# Nanobody swaps against molybdopterin converting factor subunit 1

The target was molybdopterin converting factor subunit 1 from Alteromonadaceae.

Target sequence: MLKVLFFGQIRERLATDQLSLDIAQLPTPLTVKALCEYLASKGEQWRELITTHSCLIAVNQTMANLDTPINGHDEVAIFPPVTGG

Starting nanobody, numbered sequentially along the chain: QVQLQESGGGLVQAGGSLRLSCAASERSVSDYNIGWFRQAPGREREFLAQILAEGGFKYYAESVKDRTTISRDNAKNTVYLEMNNLNADDTGIYFCAATGESFTDKESDYAYWGQGTQVTVSS

This is the structural model for those sequences.
């Protein structure tokens, strides 16, 4: 099972701190981009909060890019974008 | 406010490694996201790596991520930067800095800076 963790405003607004996803039911090939698009498809609030241009994504505790492959035992953390700046 | 002091710089042989320390005082290093930057003469400061207070999440600049490790030792109130396979382009002043912002490579997001430590890579 792929574990997806949510932080900051994403966690609070979705009222969800994590999901466990069966990789067999996810897009192939599974990348950070593909996962974000899948999550955004869950509803309008998800689409608002999770976009490939705004969210910061770590795979196994290290910041990743959109092309990073995701495996079924990975841990993916999703953070809101840097504010201000 | 947190005070930061870098150490571990000096002369290093090309192909060698460095291990820099960023010691925090007045406040705990675990309260901040800590970044490392470097500046070669006549160049802008370049982001190298950040370690987050929360969860120890790490962010590396693409140009150095294959040879760089950032870590934290809360008992020593210190953040470390290790970099392998050094070359002349790695010569410069290395700075650590503290921010409340996650996953940022922008020096303007960092509020507290150390004085820097010189690293010189020789052949």
């Amino acid at each position: 099972m792929l574990k997806v963790l949510f932080f900051g405003q994403i966690r609070e607004r979705l009222a969800t701190d994590q999901l466990s996803l069966d990789i067999a039911q996810l897009p192939t090939p599974l990348t950070v981009k593909a996962l974000c698009e899948y999550l955004a498809s869950k509803g309008e609030q998800w689409r608002e909060l999770i976009t490939t241009h705004s969210c910061l994504i770590a795979v196994n505790q290290t910041m990743a890019n959109l092309d990073t492959p995701i495996n079924g035992h990975d841990e993916v953390a999703i953070f809101p974008p840097v504010t201000g700046g | 406010q947190v005070q930061l002091q870098e150490s571990g710089g000096g002369l290093v042989q090309a192909g060698g490694s460095l291990r820099l320390s960023c010691a925090a005082s007045e406040r705990s290093v675990s309260d901040y996201n800590i970044g490392w930057f470097r500046q070669a003469p006549g160049r802008e400061r370049e982001f190298l790596a950040q370690i987050l207070a929360e969860g120890g999440f790490k962010y590396y600049a693409e140009s150095v991520k294959d040879r760089t490790t950032i870590s934290r030792d809360n008992a020593k109130n210190t953040v470390y930067l290790e970099m392998n396979n050094l070359n002349a382009d790695d010569t410069g002043i290395y700075f650590c800095a503290a921010t409340g912002e996650s996953f940022t490579d922008k020096e303007s997001d960092y509020a507290y800076w150390g004085q820097g430590t010189q690293v010189t890579v020789s052949s």

All structures and outcomes described here were computed, and none was measured in an experiment.

## CDR2 beside the target's Met63 and Phe7

The first step was p.Tyr59Trp, at a tyrosine in the binder's CDR2 loop that rested on the target's Met63. Predicted affinity fell, and the starting design remained the running best. The variant had no reliable pose, so one could only suspect that the indole was too bulky for the spot.

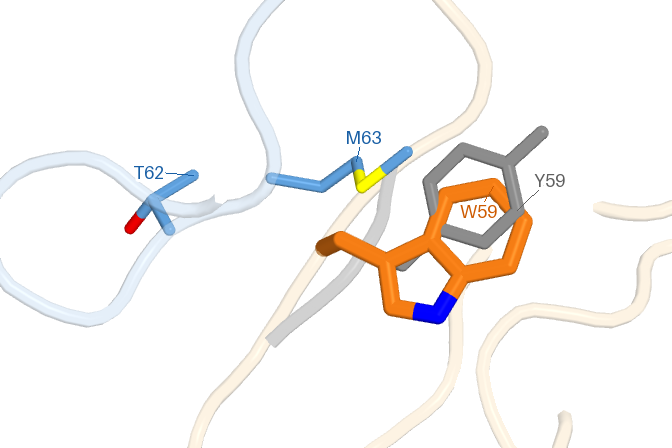
The p.Tyr59Trp swap laid onto the earlier pose, with the old side chain in gray, the new one in orange, and target Thr62 and Met63 in blue. The close-ups each come from a single predicted structure, whose polar contacts are dashed; the text counts only contacts that most of the models share.

Next came p.Glu54Phe + p.Gly56Thr, also in CDR2. The glutamate lay against the target's Phe7, and the glycine grazed its Gln61. The pair lowered predicted affinity and left the binding mode uncertain. Two phenyl rings can pack well together, but any such benefit may have been outweighed by losing the acid or the glycine's flexibility.

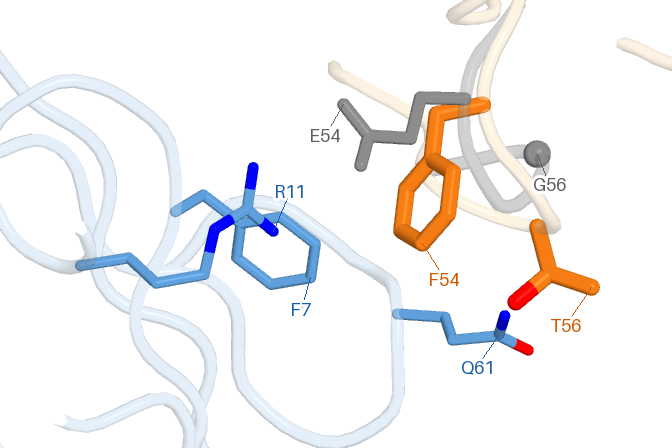
The p.Glu54Phe + p.Gly56Thr variant on the earlier pose, with target Phe7, Arg11 and Gln61.

In p.Glu54Gln + p.Asp109Glu, the same glutamate became an amide, and a CDR3 aspartate that skimmed the target's Val82 and Gly85 grew by one carbon. Predicted affinity dropped, with no dependable complex to inspect. Glutamine keeps roughly the shape of glutamate, which hinted that charge mattered, though the CDR3 swap could also have been responsible.

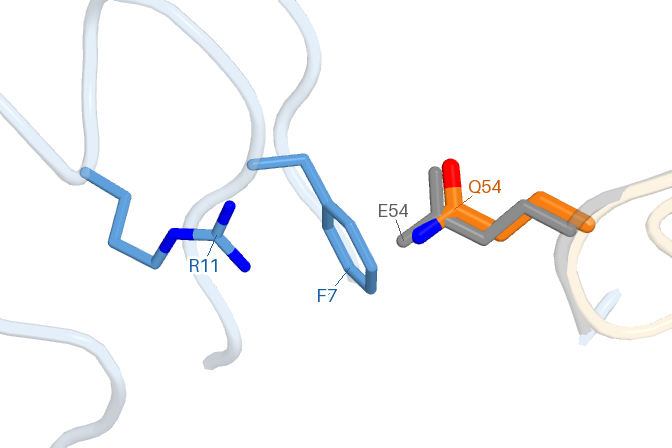
The p.Glu54Gln swap beside target Phe7 and Arg11.

With p.Glu54Ala + p.Gly55Ser, the side chain on the target's Phe7 was trimmed, and a glycine whose backbone hydrogen-bonded to the target's Gln61 acquired a side chain. The result was a fall in predicted affinity. The nanobody could not be placed with confidence, and either lost packing or a disturbed turn might have been the cause.

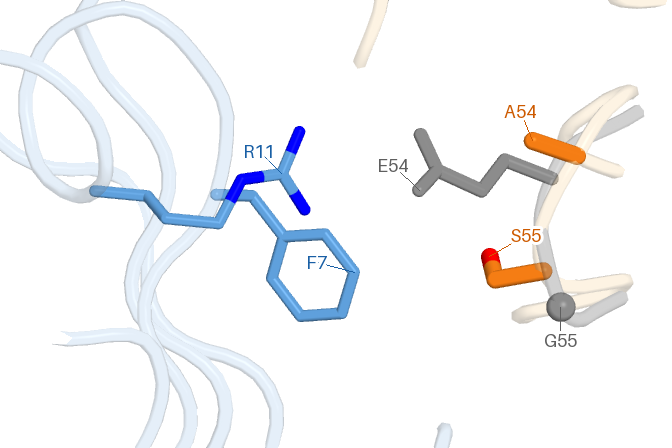
The p.Glu54Ala + p.Gly55Ser variant overlaid on the earlier pose, near target Phe7 and Arg11.

The swap p.Tyr59Leu replaced the ring on the target's Met63 with a smaller, branched hydrocarbon. Predicted affinity rose, and this became the running best. The leucine packed against both Thr62 and Met63 of the target, and the nanobody shifted its seat. Binder Leu52 reached target Phe79, framework Tyr60 formed a main-chain hydrogen bond with target Gln61, and framework Lys65 bonded to the backbone of target Asn60.

In exchange, binder Gly55 and Lys58 gave up their backbone bonds to target Gln61, and binder Phe57 left target Ala58. The compact leucine probably allowed a better overall fit, with effects well beyond its own contacts.

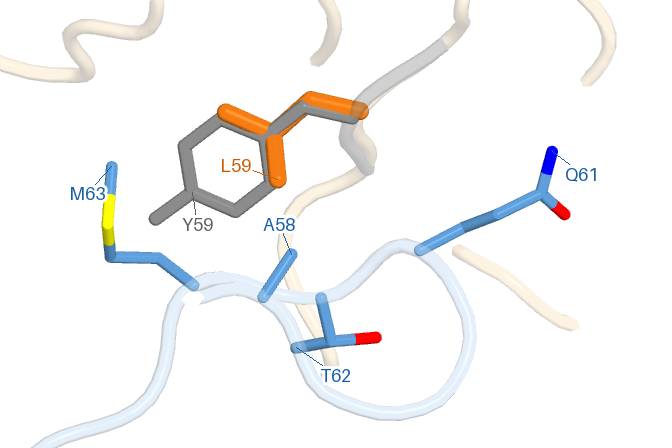
The p.Tyr59Leu swap with the old binder laid onto the new pose, among target Ala58, Gln61, Thr62 and Met63.

## CDR2 together with the CDR3 edge at target Val82

From there, p.Leu59Gln + p.Ser102Phe changed the leucine on target Thr62 and Met63, along with a CDR3 serine that only brushed target Val82. Predicted affinity was about level, so neither swap was kept. The glutamine held Met63 but not Thr62, while the phenylalanine packed against target Phe79 and Pro80. Binder Gly55, Phe57 and Lys58 recovered the contacts they had just lost, and the framework hydrogen bonds disappeared. A gain in CDR3 may have offset a loss in CDR2.

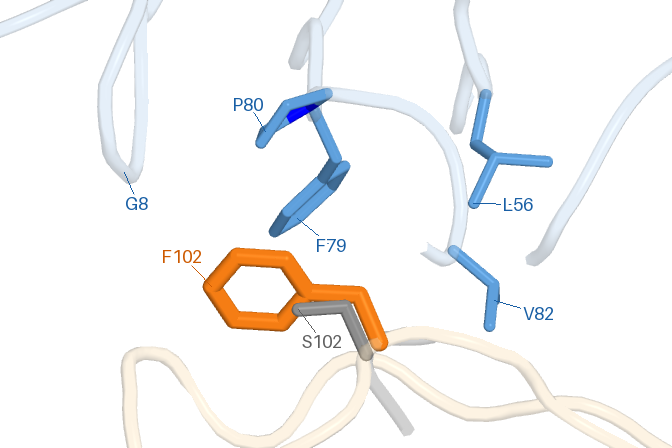
The p.Ser102Phe swap with target Gly8, Leu56, Phe79, Pro80 and Val82.

The step p.Leu59Tyr + p.Glu101Pro put tyrosine back beside target Met63 and replaced a CDR3 glutamate that leaned on target Val82. Predicted affinity fell, and no convincing pose emerged. Undoing the leucine was plausibly enough to explain this, although proline could also have strained the loop.

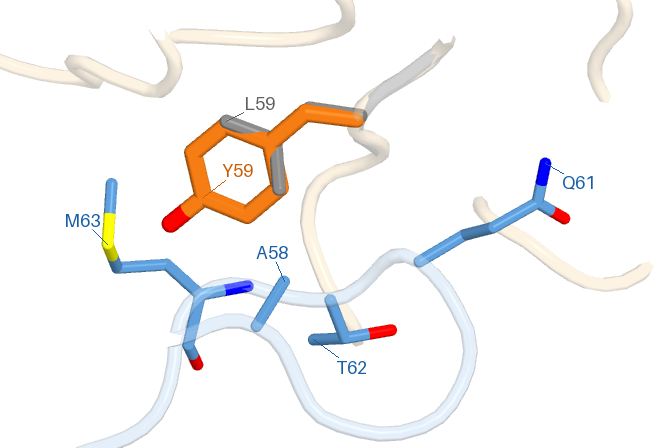
The p.Leu59Tyr swap on the earlier pose, with target Ala58, Gln61, Thr62 and Met63.

Two CDR2 neighbours changed in p.Lys58Arg + p.Leu59Phe: a lysine now in marginal contact with target Gln61, and the leucine on target Thr62 and Met63. Here too predicted affinity went down, without a trustworthy complex. The arginine's share was unknown, but the result fitted the idea that position 59 suited leucine better than a ring, even one lacking a hydroxyl.

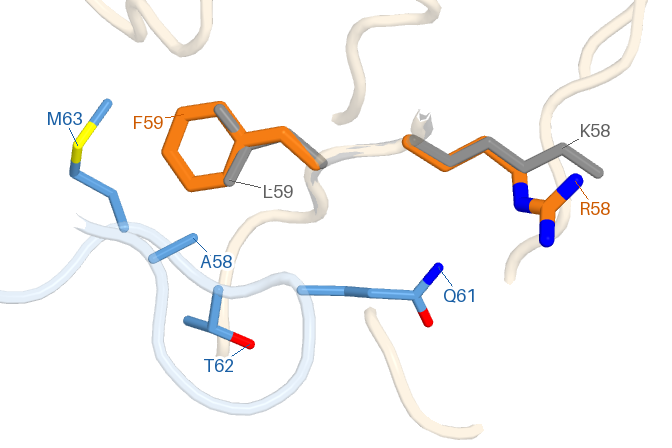
The p.Lys58Arg + p.Leu59Phe variant superposed on the earlier pose, with target Ala58, Gln61, Thr62 and Met63.

## Around the target's Phe7, Arg11 and Phe79

The single swap p.Glu54Tyr removed a glutamate that, in the running best, both packed against target Phe7 and formed a salt bridge with target Arg11. Predicted affinity fell steeply. Although the variant's pose was unresolved, the loss belonged to this position alone. Tyrosine cannot offer arginine a countercharge, and its bulk may have added to the cost.

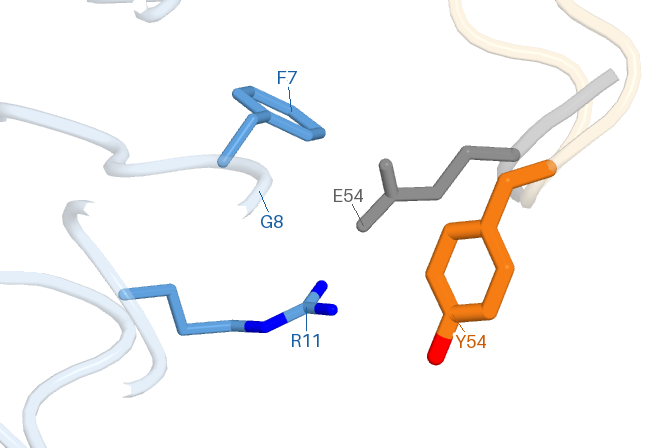
The p.Glu54Tyr swap laid onto the earlier pose, beside target Phe7, Gly8 and Arg11.

In p.Phe57Arg + p.Glu101Tyr, the outgoing phenylalanine sat among the target's Leu5, Phe7, Gln61, Ala77 and Phe79, and the glutamate lay on its Val82. A large fall in predicted affinity followed, with no settled binding mode. Burying a charge in that mostly nonpolar patch seemed the likelier problem, though the tyrosine could not be cleared.

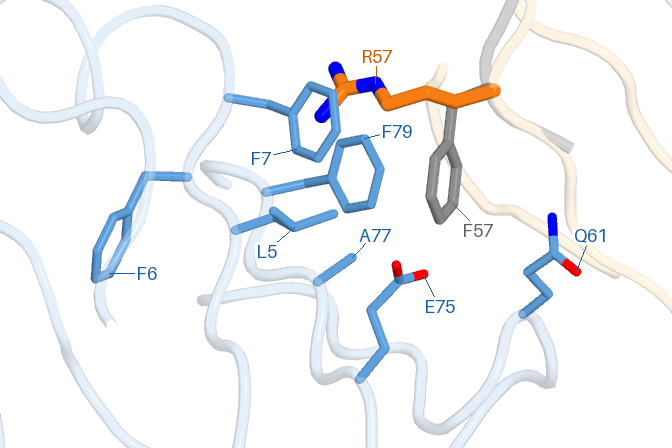
The p.Phe57Arg swap on the earlier pose, amid target residues including Leu5, Phe7, Gln61, Ala77 and Phe79.

The pair p.Leu52Arg + p.Glu101Lys placed positive charges where leucine had touched target Phe79 and glutamate had touched target Val82. Predicted affinity declined, and the new contacts could not be read reliably. Both target partners were hydrophobic, so they probably offered little return for stripping water from a cation.

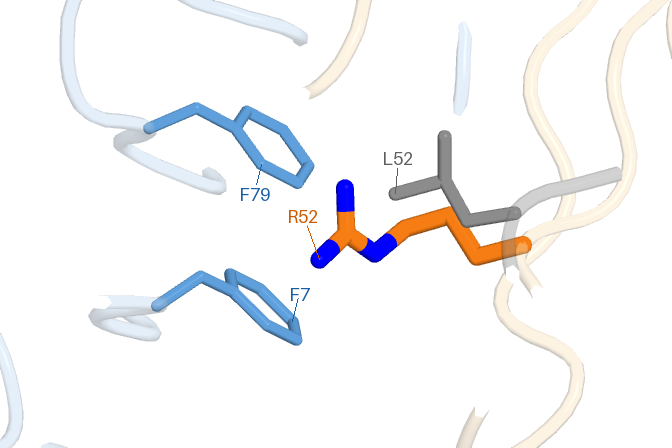
The p.Leu52Arg swap near target Phe7 and Phe79.

Then p.Glu54Met + p.Ser102Phe replaced the glutamate engaging target Phe7 and Arg11, and the serine at the edge of target Val82. Predicted affinity dropped sharply, and the complex was poorly defined. The same phenylalanine had been tolerated in an earlier pair, so suspicion fell on methionine, which has about the reach of glutamate but cannot form its salt bridge.

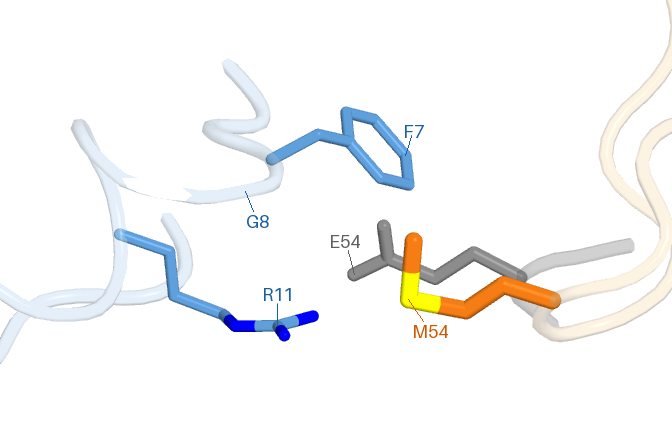
The p.Glu54Met swap overlaid on the earlier pose, with target Phe7, Gly8 and Arg11.

## CDR3 over the target's Leu56, Phe79 and Pro80

The running best still carried only p.Tyr59Leu when p.Ser102Leu + p.Phe103Ile was tried. The serine hardly reached target Val82, whereas the phenylalanine covered target Leu56, Ala58, Met63 and Phe79. Predicted affinity rose by a wide margin, and both swaps were carried forward.

Binder Leu102 now packed against target Phe79 and Pro80, while binder Ile103 kept target Leu56 and Phe79. Two medium-sized hydrophobic side chains may have fitted this surface better than a serine beside a large ring. Neither swap was tested alone, so the credit belonged to the pair.

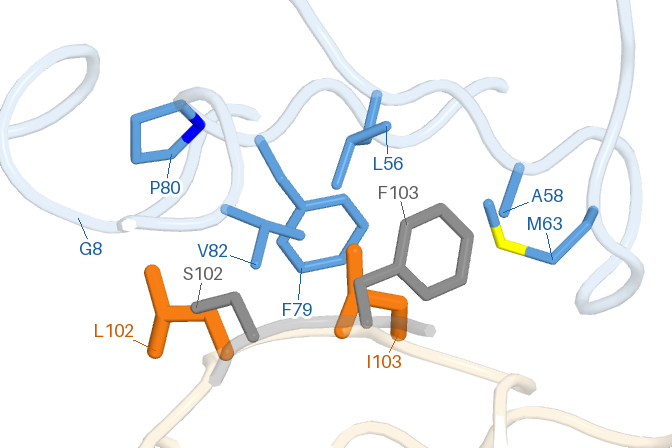
The p.Ser102Leu + p.Phe103Ile swaps with target residues including Leu56, Met63, Phe79 and Pro80.

On that new running best, p.Lys58Gly + p.Leu102Asp changed a lysine whose backbone bonded to target Gln61, and the leucine on target Phe79 and Pro80. Predicted affinity fell. Glycine preserved the backbone bond, and binder Lys65 gained packing against target Asn60, but the aspartate lost Phe79 and scarcely met Pro80. Lost hydrophobic cover was the most visible explanation, with a looser CDR2 possibly contributing.

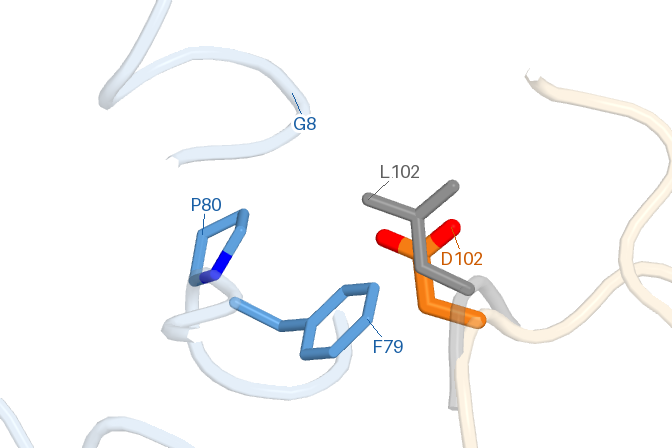
The p.Leu102Asp swap beside target Gly8, Phe79 and Pro80.

By itself, p.Ile103Lys replaced the isoleucine lying on target Leu56 and Phe79. The fall in predicted affinity was large, and no credible pose remained. Since both phenylalanine and isoleucine had packed here, the position apparently needed a nonpolar side chain and could not accommodate lysine's charged tip.

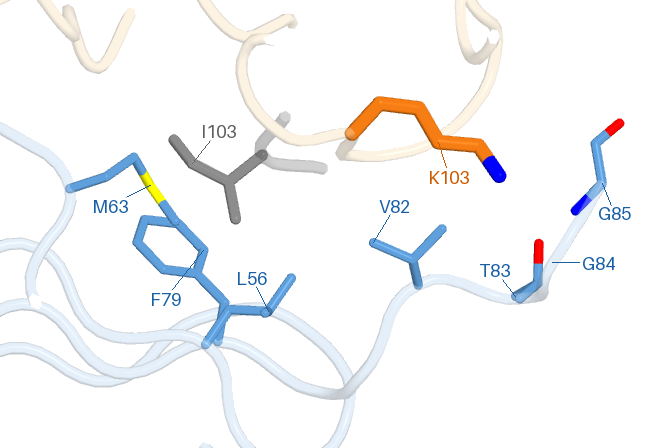
The p.Ile103Lys swap on the earlier pose, with target residues including Leu56, Met63, Phe79 and Val82.

## The target's Gln61 to Met63 loop and neighbouring strands

In p.Leu59Tyr + p.Asp105Asn, both outgoing residues touched target Met63, the aspartate from CDR3 and the leucine from CDR2, where it also met target Thr62. Predicted affinity fell heavily, leaving the nanobody's placement in doubt. The ring at position 59 was again a likely cause, though removing the aspartate's charge might have mattered too.

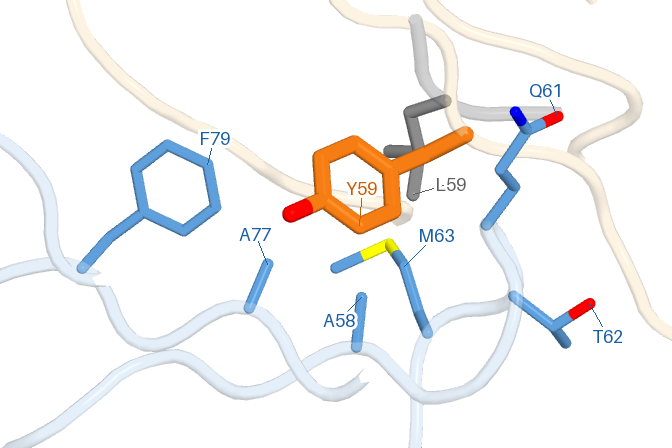
The p.Leu59Tyr swap with target Ala58, Gln61, Thr62, Met63, Ala77 and Phe79.

The swap p.Leu59Trp changed only the leucine on target Thr62 and Met63. It brought a steep drop in predicted affinity. The tryptophan packed against target Gln61 and Met63 but not Thr62, while binder Phe57 lost target Gln61 and binder Glu101 lost target Val82. The indole seemed to find room at the expense of contacts in both loops, in keeping with its poor showing on the starting design.

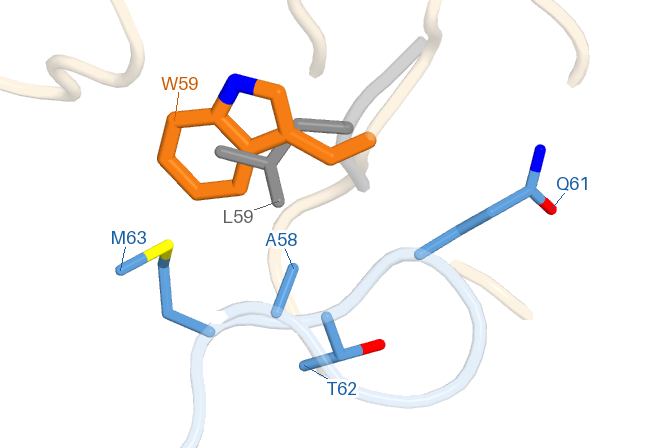
The p.Leu59Trp swap among target Ala58, Gln61, Thr62 and Met63.

The step p.Phe57Trp + p.Leu102Tyr enlarged the phenylalanine on target Phe7, Gln61, Ala77 and Phe79, and the leucine on target Phe79 and Pro80. Predicted affinity rose, making this the running best. The tryptophan kept those partners, added target Ala58 and hydrogen-bonded to target Glu75. The tyrosine retained the leucine's contacts, and binder Glu54 gained a hydrogen bond to the backbone of target Gly8.

An indole offers a broad nonpolar face and an NH donor, which plausibly suited a hydrophobic patch bordered by an acid. Its contribution could not, however, be separated from the tyrosine's.

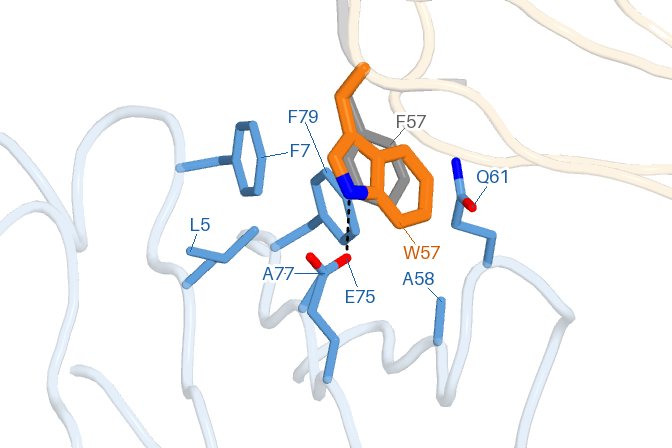
The p.Phe57Trp swap with target Leu5, Phe7, Ala58, Gln61, Glu75, Ala77 and Phe79.

## The interface as a whole

The best design overall carried p.Phe57Trp + p.Tyr59Leu + p.Ser102Tyr + p.Phe103Ile relative to the start. Its predicted affinity was far higher, and its interface was modelled with confidence.

Final sequence: QVQLQESGGGLVQAGGSLRLSCAASERSVSDYNIGWFRQAPGREREFLAQILAEGGWKLYAESVKDRTTISRDNAKNTVYLEMNNLNADDTGIYFCAATGEYITDKESDYAYWGQGTQVTVSS

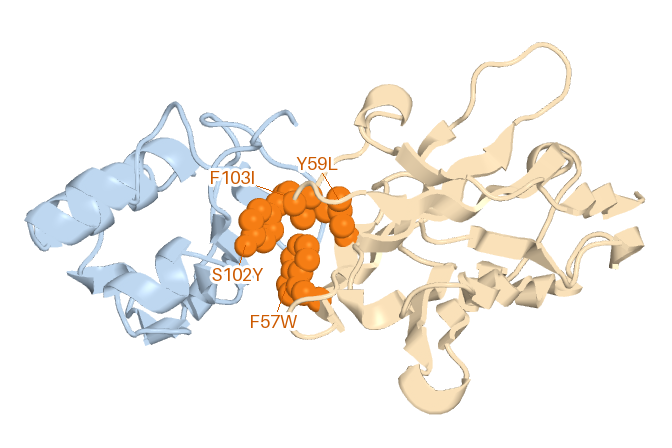
The whole final complex, with the target in pale blue, the binder in pale orange and the side chains that differ from the start as orange spheres.

The predictions favored hydrophobic cover around the target's Phe79, supplied by binder Leu52, Trp57, Tyr102 and Ile103. That meant a large aromatic at binder position 57, leucine or tyrosine at 102 to reach target Pro80, and a nonpolar residue at 103 against target Leu56. Much of this evidence came from paired swaps. Single swaps supported a compact leucine at binder position 59, over target Thr62 and Met63, and keeping binder Glu54 opposite target Arg11. Around these, binder Lys58, Tyr60, Lys65 and Glu101 made hydrogen bonds to the target's loops at Asn60, Gln61 and Thr83.

The predictions disfavored aromatic rings at binder position 59 and every variant that replaced Glu54. They also went against designs that put a charge at binder positions 52, 57, 102 or 103, all of which faced the target's Phe79.